# Side-chain substitutions in a minibinder against a YgjP-like metallopeptidase domain

The surface covered by the binder was a patch of loops and short helical stretches, where prolines, alanines and larger nonpolar side chains lay among a few charged ones. It belonged to a YgjP-like metallopeptidase domain-containing protein from Actinobacteria bacterium BACL2 MAG-121220-bin52, and the binder, a 90-residue miniprotein, met it with three helices. All structures and outcomes described here were computed, and none has been tested experimentally.

Target sequence: MGEEDLYKRSLELLAKYLPECPVKPASVTWRTMSERWGSCTTVERSIRISERLNGAPGYVLDYLLVHELIHLMIADHGPAFEALLARFELGKEASAYLEGYEAGVRAGN

Starting binder sequence: MSDVLASLSPEALEFIIRMAFRIYARVRDREERRGQPLDITPEHMNEFLARMGQIVLDSGFRPGNPAEEAELFALFEEPLDEIVRRAARQ

A model of the two together, with the target as the first chain:
Amino acid sequence: MGEEDLYKRSLELLAKYLPECPVKPASVTWRTMSERWGSCTTVERSIRISERLNGAPGYVLDYLLVHELIHLMIADHGPAFEALLARFELGKEASAYLEGYEAGVRAGN
Amino acid sequence: MSDVLASLSPEALEFIIRMAFRIYARVRDREERRGQPLDITPEHMNEFLARMGQIVLDSGFRPGNPAEEAELFALFEEPLDEIVRRAARQ
Repeated sequence: MGEEDLYKRSLELLAKYLPECPVKPASVTWRTMSERWGSCTTVERSIRISERLNGAPGYVLDYLLVHELIHLMIADHGPAFEALLARFELGKEASAYLEGYEAGVRAGN
Repeated sequence: MSDVLASLSPEALEFIIRMAFRIYARVRDREERRGQPLDITPEHMNEFLARMGQIVLDSGFRPGNPAEEAELFALFEEPLDEIVRRAARQ
């Protein structure tokens, strides 16, 4: 999946899960990163998603995109952040996938 | 650990989030018409949400009553205006 398709999907998810959000991302790009799955630079409205998710199940990628889209307006992972993220139906499944991936990496798999 | 937003019902929290985004958009549009781009960070938004949450807790507000929602909307404007003024001073 190319970056143009990634950006288009982020806009679809924004419209679906965060229709109240008054801003749009300026960019959404793939990035090589191992310490986290994504990041958002607020001033630039730029979102980066780990290349490790390219080829992951679609619901996992969608979860991460929704997660970073919320950071356009909300900085920390407090109750407001969690309430918005909870709108995504497969959040627990996506979270479990990511935890399992990380556990496998730590075990040397 | 206890914070203001964690003390709210799910319905009250949803209401606050919707109002905060709506008020943000209105203030941003106002400042753009004045030629003064709004420089509110997500950290400022977190502060605004916490202050709105405190107002809701102090009032005993329950979502679903349009008259009460309108009254709260008016109370939310002052905290955001204060944050905007503070951000403008840098």

Each step mutated the best binder found up to that point, called the baseline, and was compared with it.

## 1. Positions 21, 45 and 46

The first step changed phenylalanine 21 to tryptophan, methionine 45 to tyrosine and asparagine 46 to isoleucine. Phe21, on the binder's second helix, lay against target Glu20, Cys21, Pro22, Met73 and Leu84. On the third helix, Met45 touched target Met73 and Asn46 hydrogen-bonded to target Asp76.

Predicted affinity decreased sharply, and the baseline was kept. No reliable binding arrangement emerged. Larger rings may have crowded target Met73, and isoleucine has no side-chain hydrogen-bonding group, but these effects could not be separated.

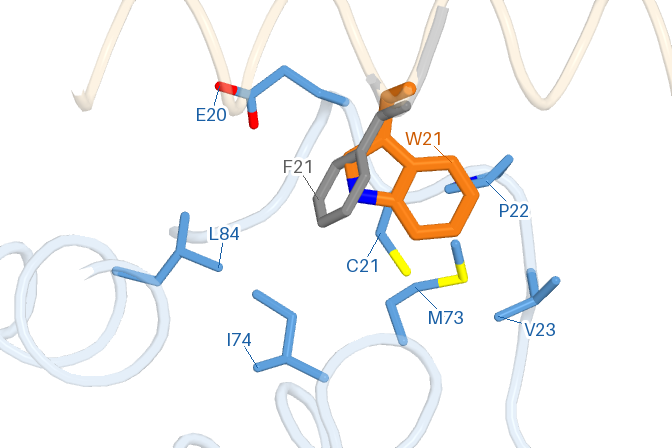
Phenylalanine 21 to tryptophan, overlaid on the baseline pose near target Pro22, Met73 and Leu84, with the old side chain gray, the new one orange and target residues blue. Here and below, any dashes link polar atoms that lie close in one sampled model; the text follows the consensus of the predictions, so the two can differ.

## 2. Position 3

On the binder's first helix, aspartate 3, which rested against target Pro79, was changed to serine. The mutation was predicted to be harmless but was not adopted. Serine made no lasting target contact, while binder Phe21 picked up target Ile74. The aspartate's contact therefore seemed dispensable.

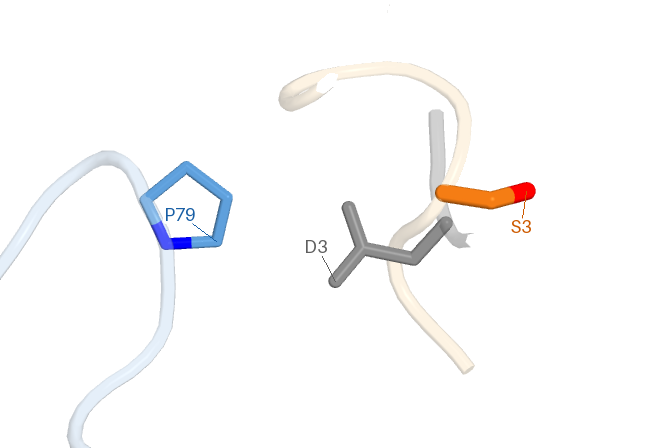
Aspartate 3 to serine, with target Pro79.

## 3. Position 13

Leucine 13 to phenylalanine altered a second-helix residue that sat against target Pro79, Ala80 and Ala83. The modelled interaction became much weaker, and leucine stayed. The variant could not be placed with confidence. These small target residues offer a shallow surface, which may not have accommodated a rigid ring between the helices.

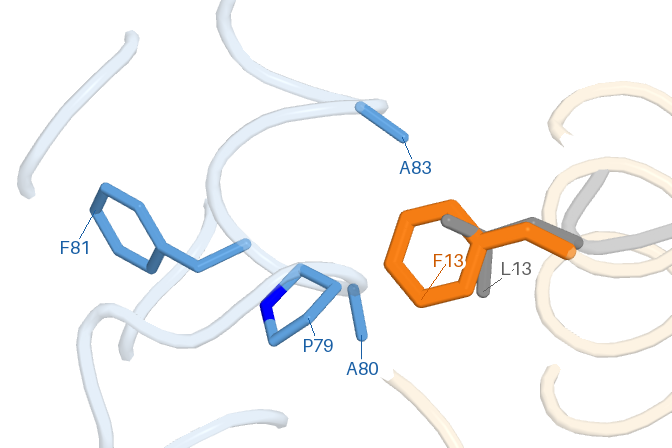
Leucine 13 to phenylalanine, beside target Pro79, Ala80, Phe81 and Ala83.

## 4. Position 21

Phenylalanine 21 to leucine replaced the ring spanning target Glu20, Cys21, Pro22, Met73 and Leu84. This was predicted to be very harmful and was discarded.

Leucine reached only target Glu20 and Met73. Binder Arg28 settled against target Pro22, but binder Asp3, Leu13 and Arg18 lost target Pro79, Ala83 and Glu20, respectively. Hydrophobicity alone was apparently insufficient without the breadth of the ring.

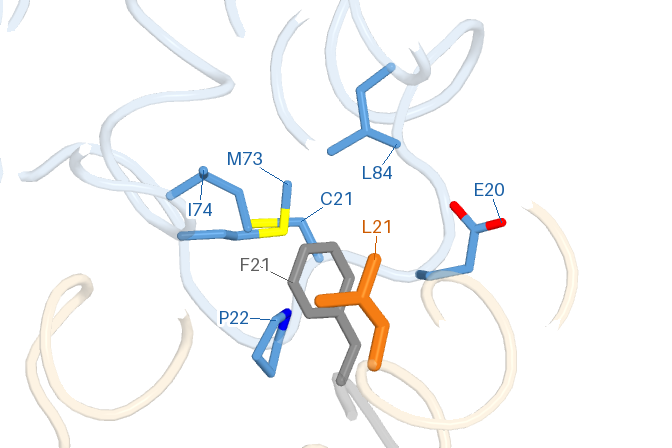
Leucine in place of phenylalanine 21, among target Glu20, Cys21, Pro22, Met73 and Leu84.

## 5. Position 46

The binder's hydrogen bond to target Asp76 came from asparagine 46, which was next changed to serine. Predicted affinity was essentially unchanged, and the baseline stood. The shorter serine only grazed target Ala75 and Asp76, suggesting that the original bond added little, perhaps because water could serve as a partner equally well.

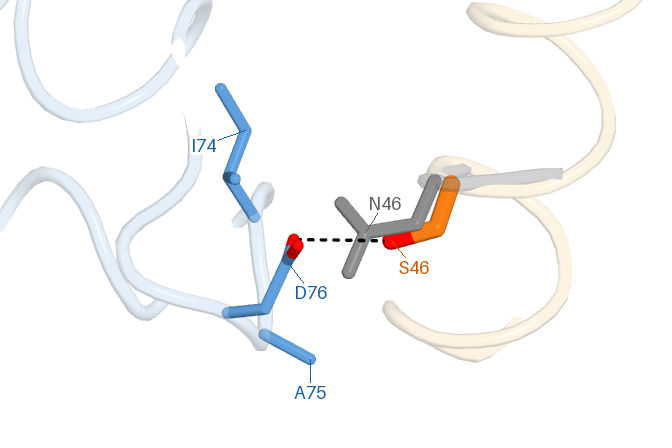
Asparagine 46 to serine, near target Ile74, Ala75 and Asp76.

## 6. Position 42

Proline 42 to aspartate affected a third-helix residue in contact with target Thr42, Met73, Ile74 and Ala75. The modelled interaction remained about as strong, so proline was retained.

Aspartate kept only target Ala75. Binder Phe21 gained target Ile74, while binder Asp3, Glu43 and Met45 lost their contacts. The neutral result suggested that a residue can touch much of the target without being essential.

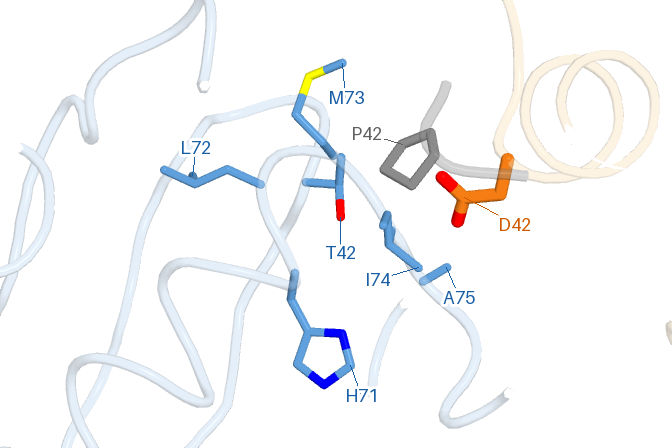
Proline 42 to aspartate, with target Thr42, Met73, Ile74 and Ala75.

## 7. Position 21

Phenylalanine 21, lodged among target Pro22, Met73, Leu84 and their neighbours, was changed to arginine. A large decrease in predicted affinity ruled the mutation out, and no dependable pose was found. Although target Glu20 was nearby, burying a charge in this mostly nonpolar site probably cost more than any ion pair could repay.

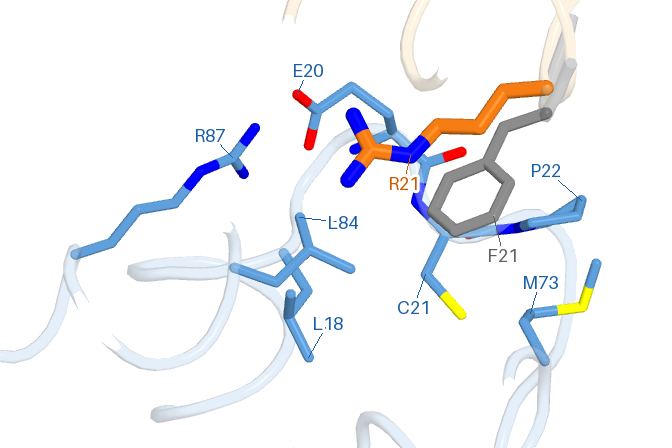
Phenylalanine 21 to arginine, superimposed on the baseline pose near target Glu20, Pro22, Met73, Leu84 and Arg87.

## 8. Position 21

Phenylalanine 21 to methionine put a flexible chain where the ring had bridged target Glu20–Pro22, Met73 and Leu84. The modelled interaction weakened greatly, and the baseline was unchanged.

Like leucine, methionine held only target Glu20 and Met73. Binder Arg28 again leaned on target Pro22, while binder Asp3, Arg18 and Leu49 lost their contacts. The similar results pointed to a need for a broad, flat side chain.

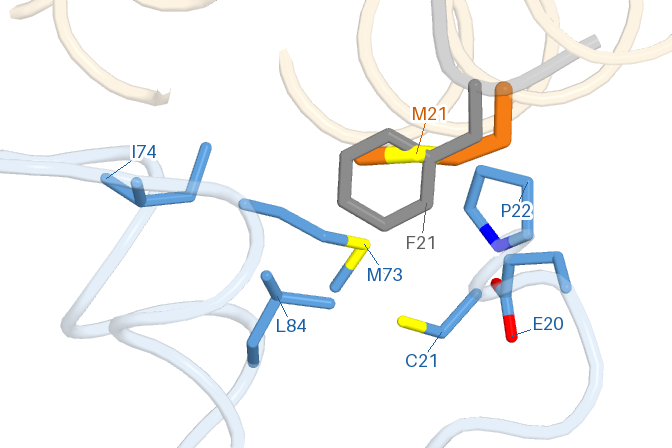
Methionine replacing phenylalanine 21, with target Glu20, Cys21, Pro22, Met73 and Leu84.

## 9. Positions 17, 25 and 45

This step combined isoleucine 17 to lysine, alanine 25 to methionine and methionine 45 to leucine. Binder Ile17 covered target Ala80 and Leu84, Ala25 brushed target Pro22, and Met45 touched target Met73.

The combination was predicted to be strongly harmful and was dropped. It gave no trustworthy complex. A lysine charge against nonpolar target residues was a plausible cause, though crowding at position 25 or altered packing at 45 could also have contributed.

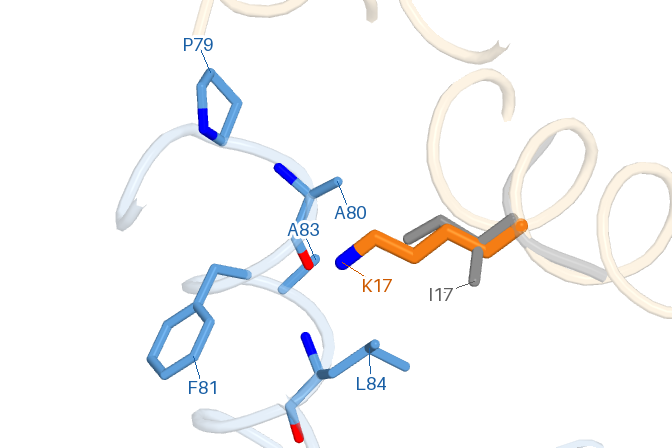
Isoleucine 17 to lysine, laid over the baseline pose beside target Ala80, Ala83 and Leu84.

## 10. Positions 3, 5 and 28

Aspartate 3 to valine, leucine 5 to phenylalanine and arginine 28 to glutamine were made together. Binder Asp3 and Leu5 both touched target Pro79, and Arg28 hydrogen-bonded to the backbone of target Pro22.

Predicted affinity fell steeply, and none was kept. The binder's placement became uncertain. Extra bulk near target Pro79 or the shorter reach of glutamine might have been responsible, but neither was examined alone.

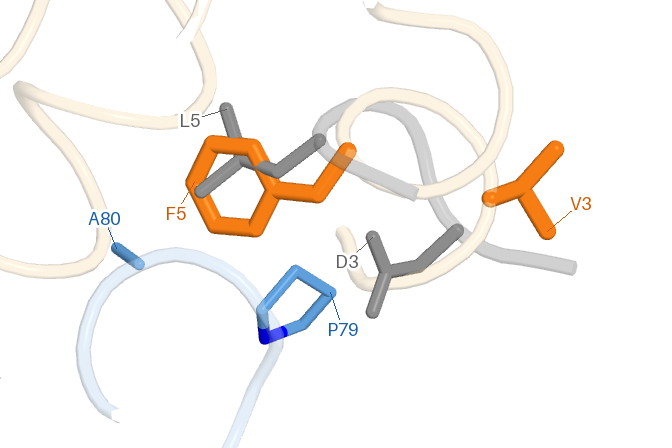
Leucine 5 to phenylalanine and aspartate 3 to valine, near target Pro79 and Ala80.

## 11. Position 42

Proline 42, which lay against target Thr42 and Met73–Ala75, was changed to lysine. The modelled interaction grew weaker, leaving the baseline in place.

Lysine hydrogen-bonded to target Thr42 and the backbone of His71, and touched both residues and Ala75. Binder Asp3 and Glu43 lost their contacts, but that had also happened with the harmless aspartate at this position. The contacts thus did not explain the decline, although restraining and partly desolvating a long, charged chain may have been costly.

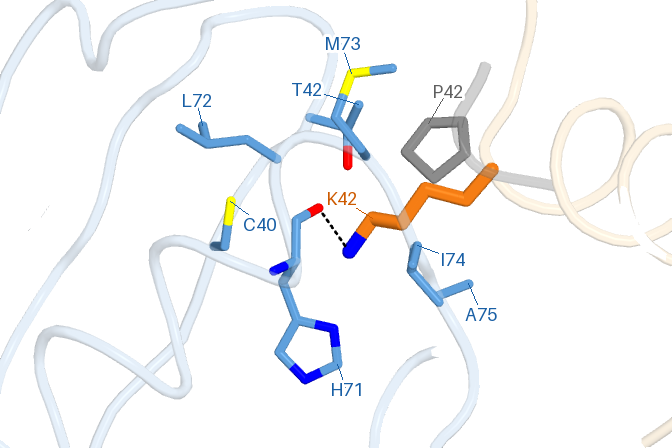
Proline 42 to lysine, alongside target Thr42, His71 and Ala75.

## 12. Position 46

Asparagine 46 to aspartate placed a negative charge on the binder residue that hydrogen-bonded to target Asp76. Predicted affinity increased, and the variant became the baseline.

Asp46 lay against target Ala75 and Asp76 and hydrogen-bonded to the backbone of both, while binder Tyr24 gained target Val23. A carboxylate is a good acceptor for backbone NH groups, which probably outweighed the nearby like charge. Neither asparagine nor serine had gripped the backbone in this way.

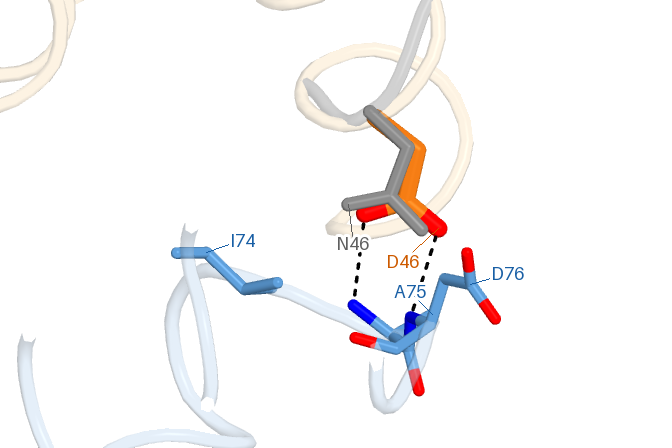
Asparagine 46 to aspartate, next to target Ile74, Ala75 and Asp76.

## 13. Positions 39, 50 and 59

Aspartate 39 to proline, in a binder loop, was combined with alanine 50 to glutamate and serine 59 to threonine in the third helix. None of the original residues touched the target consistently.

The set was predicted to be helpful and joined Asp46 in the baseline. The new residues also stayed clear of the target, so contacts did not account for the gain. Proline may have stiffened the loop, but no single mutation could be credited.

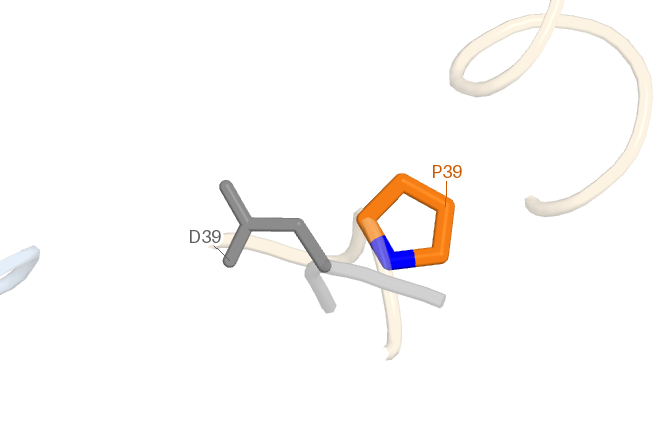
Aspartate 39 to proline, with no target residue close enough to be drawn.

## 14. Positions 13, 14 and 21

The second helix received leucine 13 to isoleucine, glutamate 14 to aspartate and phenylalanine 21 to serine. Binder Leu13 covered target Pro79, Ala80 and Ala83, and Glu14 formed a salt bridge with target Arg87 while lying near the like-charged Glu20. Phe21 held its earlier partners and, by now, target Ile74.

The modelled interaction was far weaker, and the variant was rejected. Ile13 and Asp14 merely skimmed the target, and Ser21 kept only target Glu20. Binder Arg18 lost target Glu20, and binder Tyr24 lost target Val23 and Met73. Earlier single mutations made the missing ring a likely cause, though not necessarily the only one.

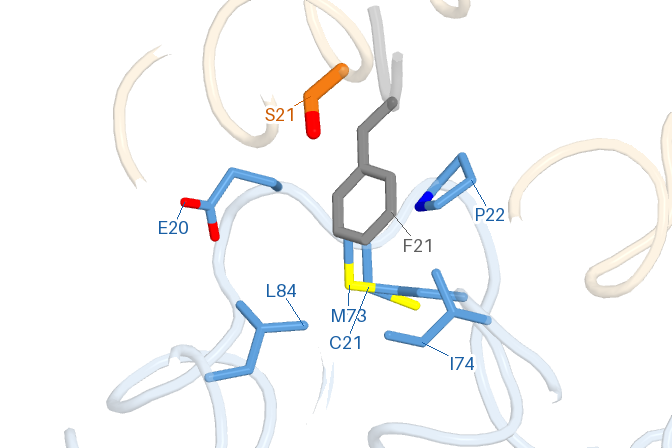
Phenylalanine 21 to serine, with target Glu20, Pro22, Met73, Ile74 and Leu84.

## 15. Position 49

Leucine 49, a third-helix residue resting on target Ile74, was changed to asparagine. Predicted affinity decreased, so leucine remained. Asparagine made only glancing contact with target Ile74 and Ala80, and binder Phe21 and Arg18 lost target Ile74 and Glu20, respectively. A polar amide was probably a poor cover for the nonpolar isoleucine.

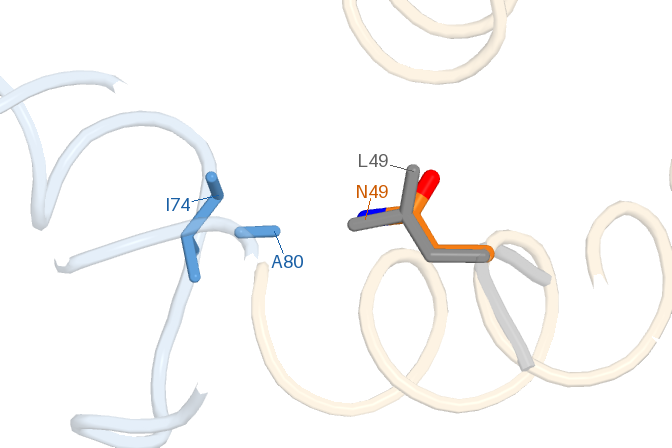
Leucine 49 to asparagine, near target Ile74 and Ala80.

## 16. Positions 2, 5 and 24

Serine 2 to threonine, leucine 5 to glutamine and tyrosine 24 to glutamate were introduced together. Binder Ser2 grazed target Pro79, Leu5 rested on it, and Tyr24 covered target Pro22, Val23 and Met73.

The mutations were predicted to be severely harmful and were not retained. Thr2 brushed target Asp76 and Pro79, while Gln5 kept target Pro79 and hydrogen-bonded to the backbone of Ala80. Glu24 lost target Val23, binder Glu14 lost its salt bridge, and binder Arg18 left target Glu20. Exchanging a ring for a charge on a nonpolar surface may have contributed, but that change was not isolated.

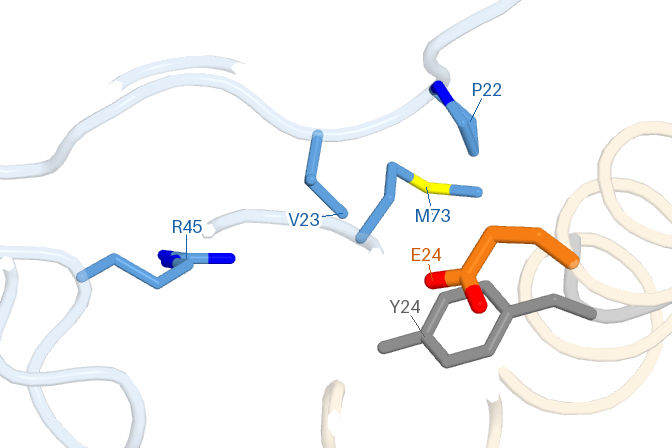
Tyrosine 24 to glutamate, with target Pro22, Val23, Arg45 and Met73.

## 17. Positions 14, 28 and 45

Glutamate 14 to serine, arginine 28 to alanine and methionine 45 to phenylalanine altered the binder residues that paired with target Arg87, bonded to the backbone of target Pro22 and touched target Met73, respectively.

The modelled interaction weakened, and the baseline was kept. Ser14 and Ala28 made no stable contact, while Phe45 reached target Met73 and Ile74. Binder Leu13, Phe21 and Tyr24 lost target Ala80, Ile74 and Val23, respectively, and binder Asp46 came near the charge of target Asp76. Either the lost polar bonds or displacement by the new ring could have been responsible.

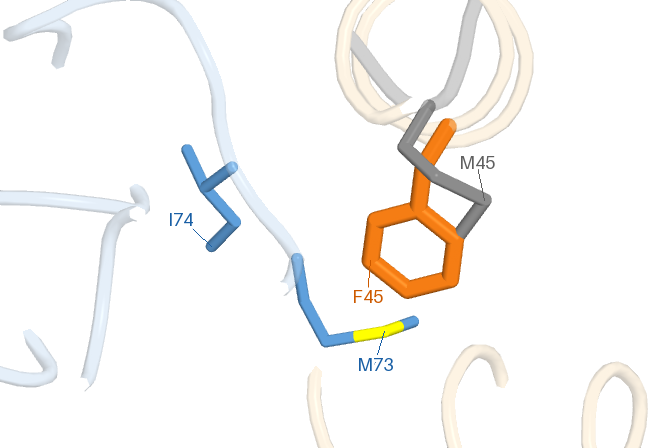
Methionine 45 to phenylalanine, against target Met73 and Ile74.

## What the target wants from a binder

The best design was that of step 13, carrying asparagine 46 to aspartate, aspartate 39 to proline, alanine 50 to glutamate and serine 59 to threonine. Its predicted affinity was much higher than that of the starting binder, and its interface was modelled with confidence.

Final binder sequence: MSDVLASLSPEALEFIIRMAFRIYARVRDREERRGQPLPITPEHMDEFLERMGQIVLDTGFRPGNPAEEAELFALFEEPLDEIVRRAARQ

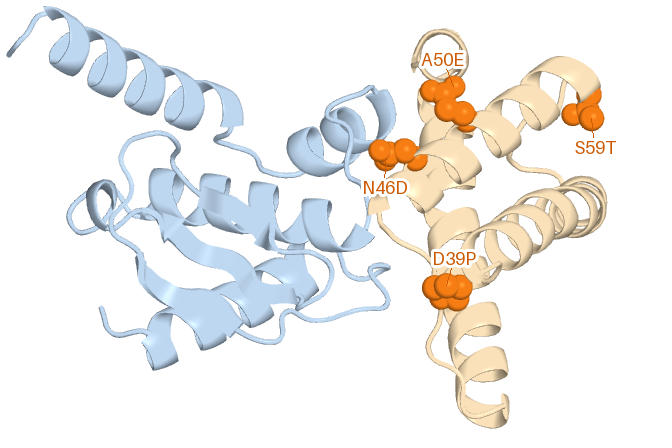
The final complex, with the target pale blue, the binder pale orange and the side chains that differ from the start as orange spheres.

The predictions favored a closely fitted nonpolar centre: phenylalanine at binder position 21 among target Pro22, Met73 and Leu84, leucine at 13 on target Pro79, Ala80 and Ala83, and leucine at 49 on target Ile74. Beside it, they favored aspartate at 46, accepting hydrogen bonds from the backbone of target Ala75 and Asp76.

Binder Leu5, Ile17, Tyr24 and Met45 extended the nonpolar cover, and Glu14 and Arg28 supplied polar links to target Arg87 and the Pro22 backbone. Keeping them was also favored, though less certainly, because they were mutated only in combinations. Position 3 tolerated serine and position 42 aspartate.

The predictions argued against a smaller, nonaromatic or charged residue at binder position 21, a bulky ring at 13, a polar amide at 49 and lysine at 42, where added hydrogen bonds did not bring stronger modelled binding.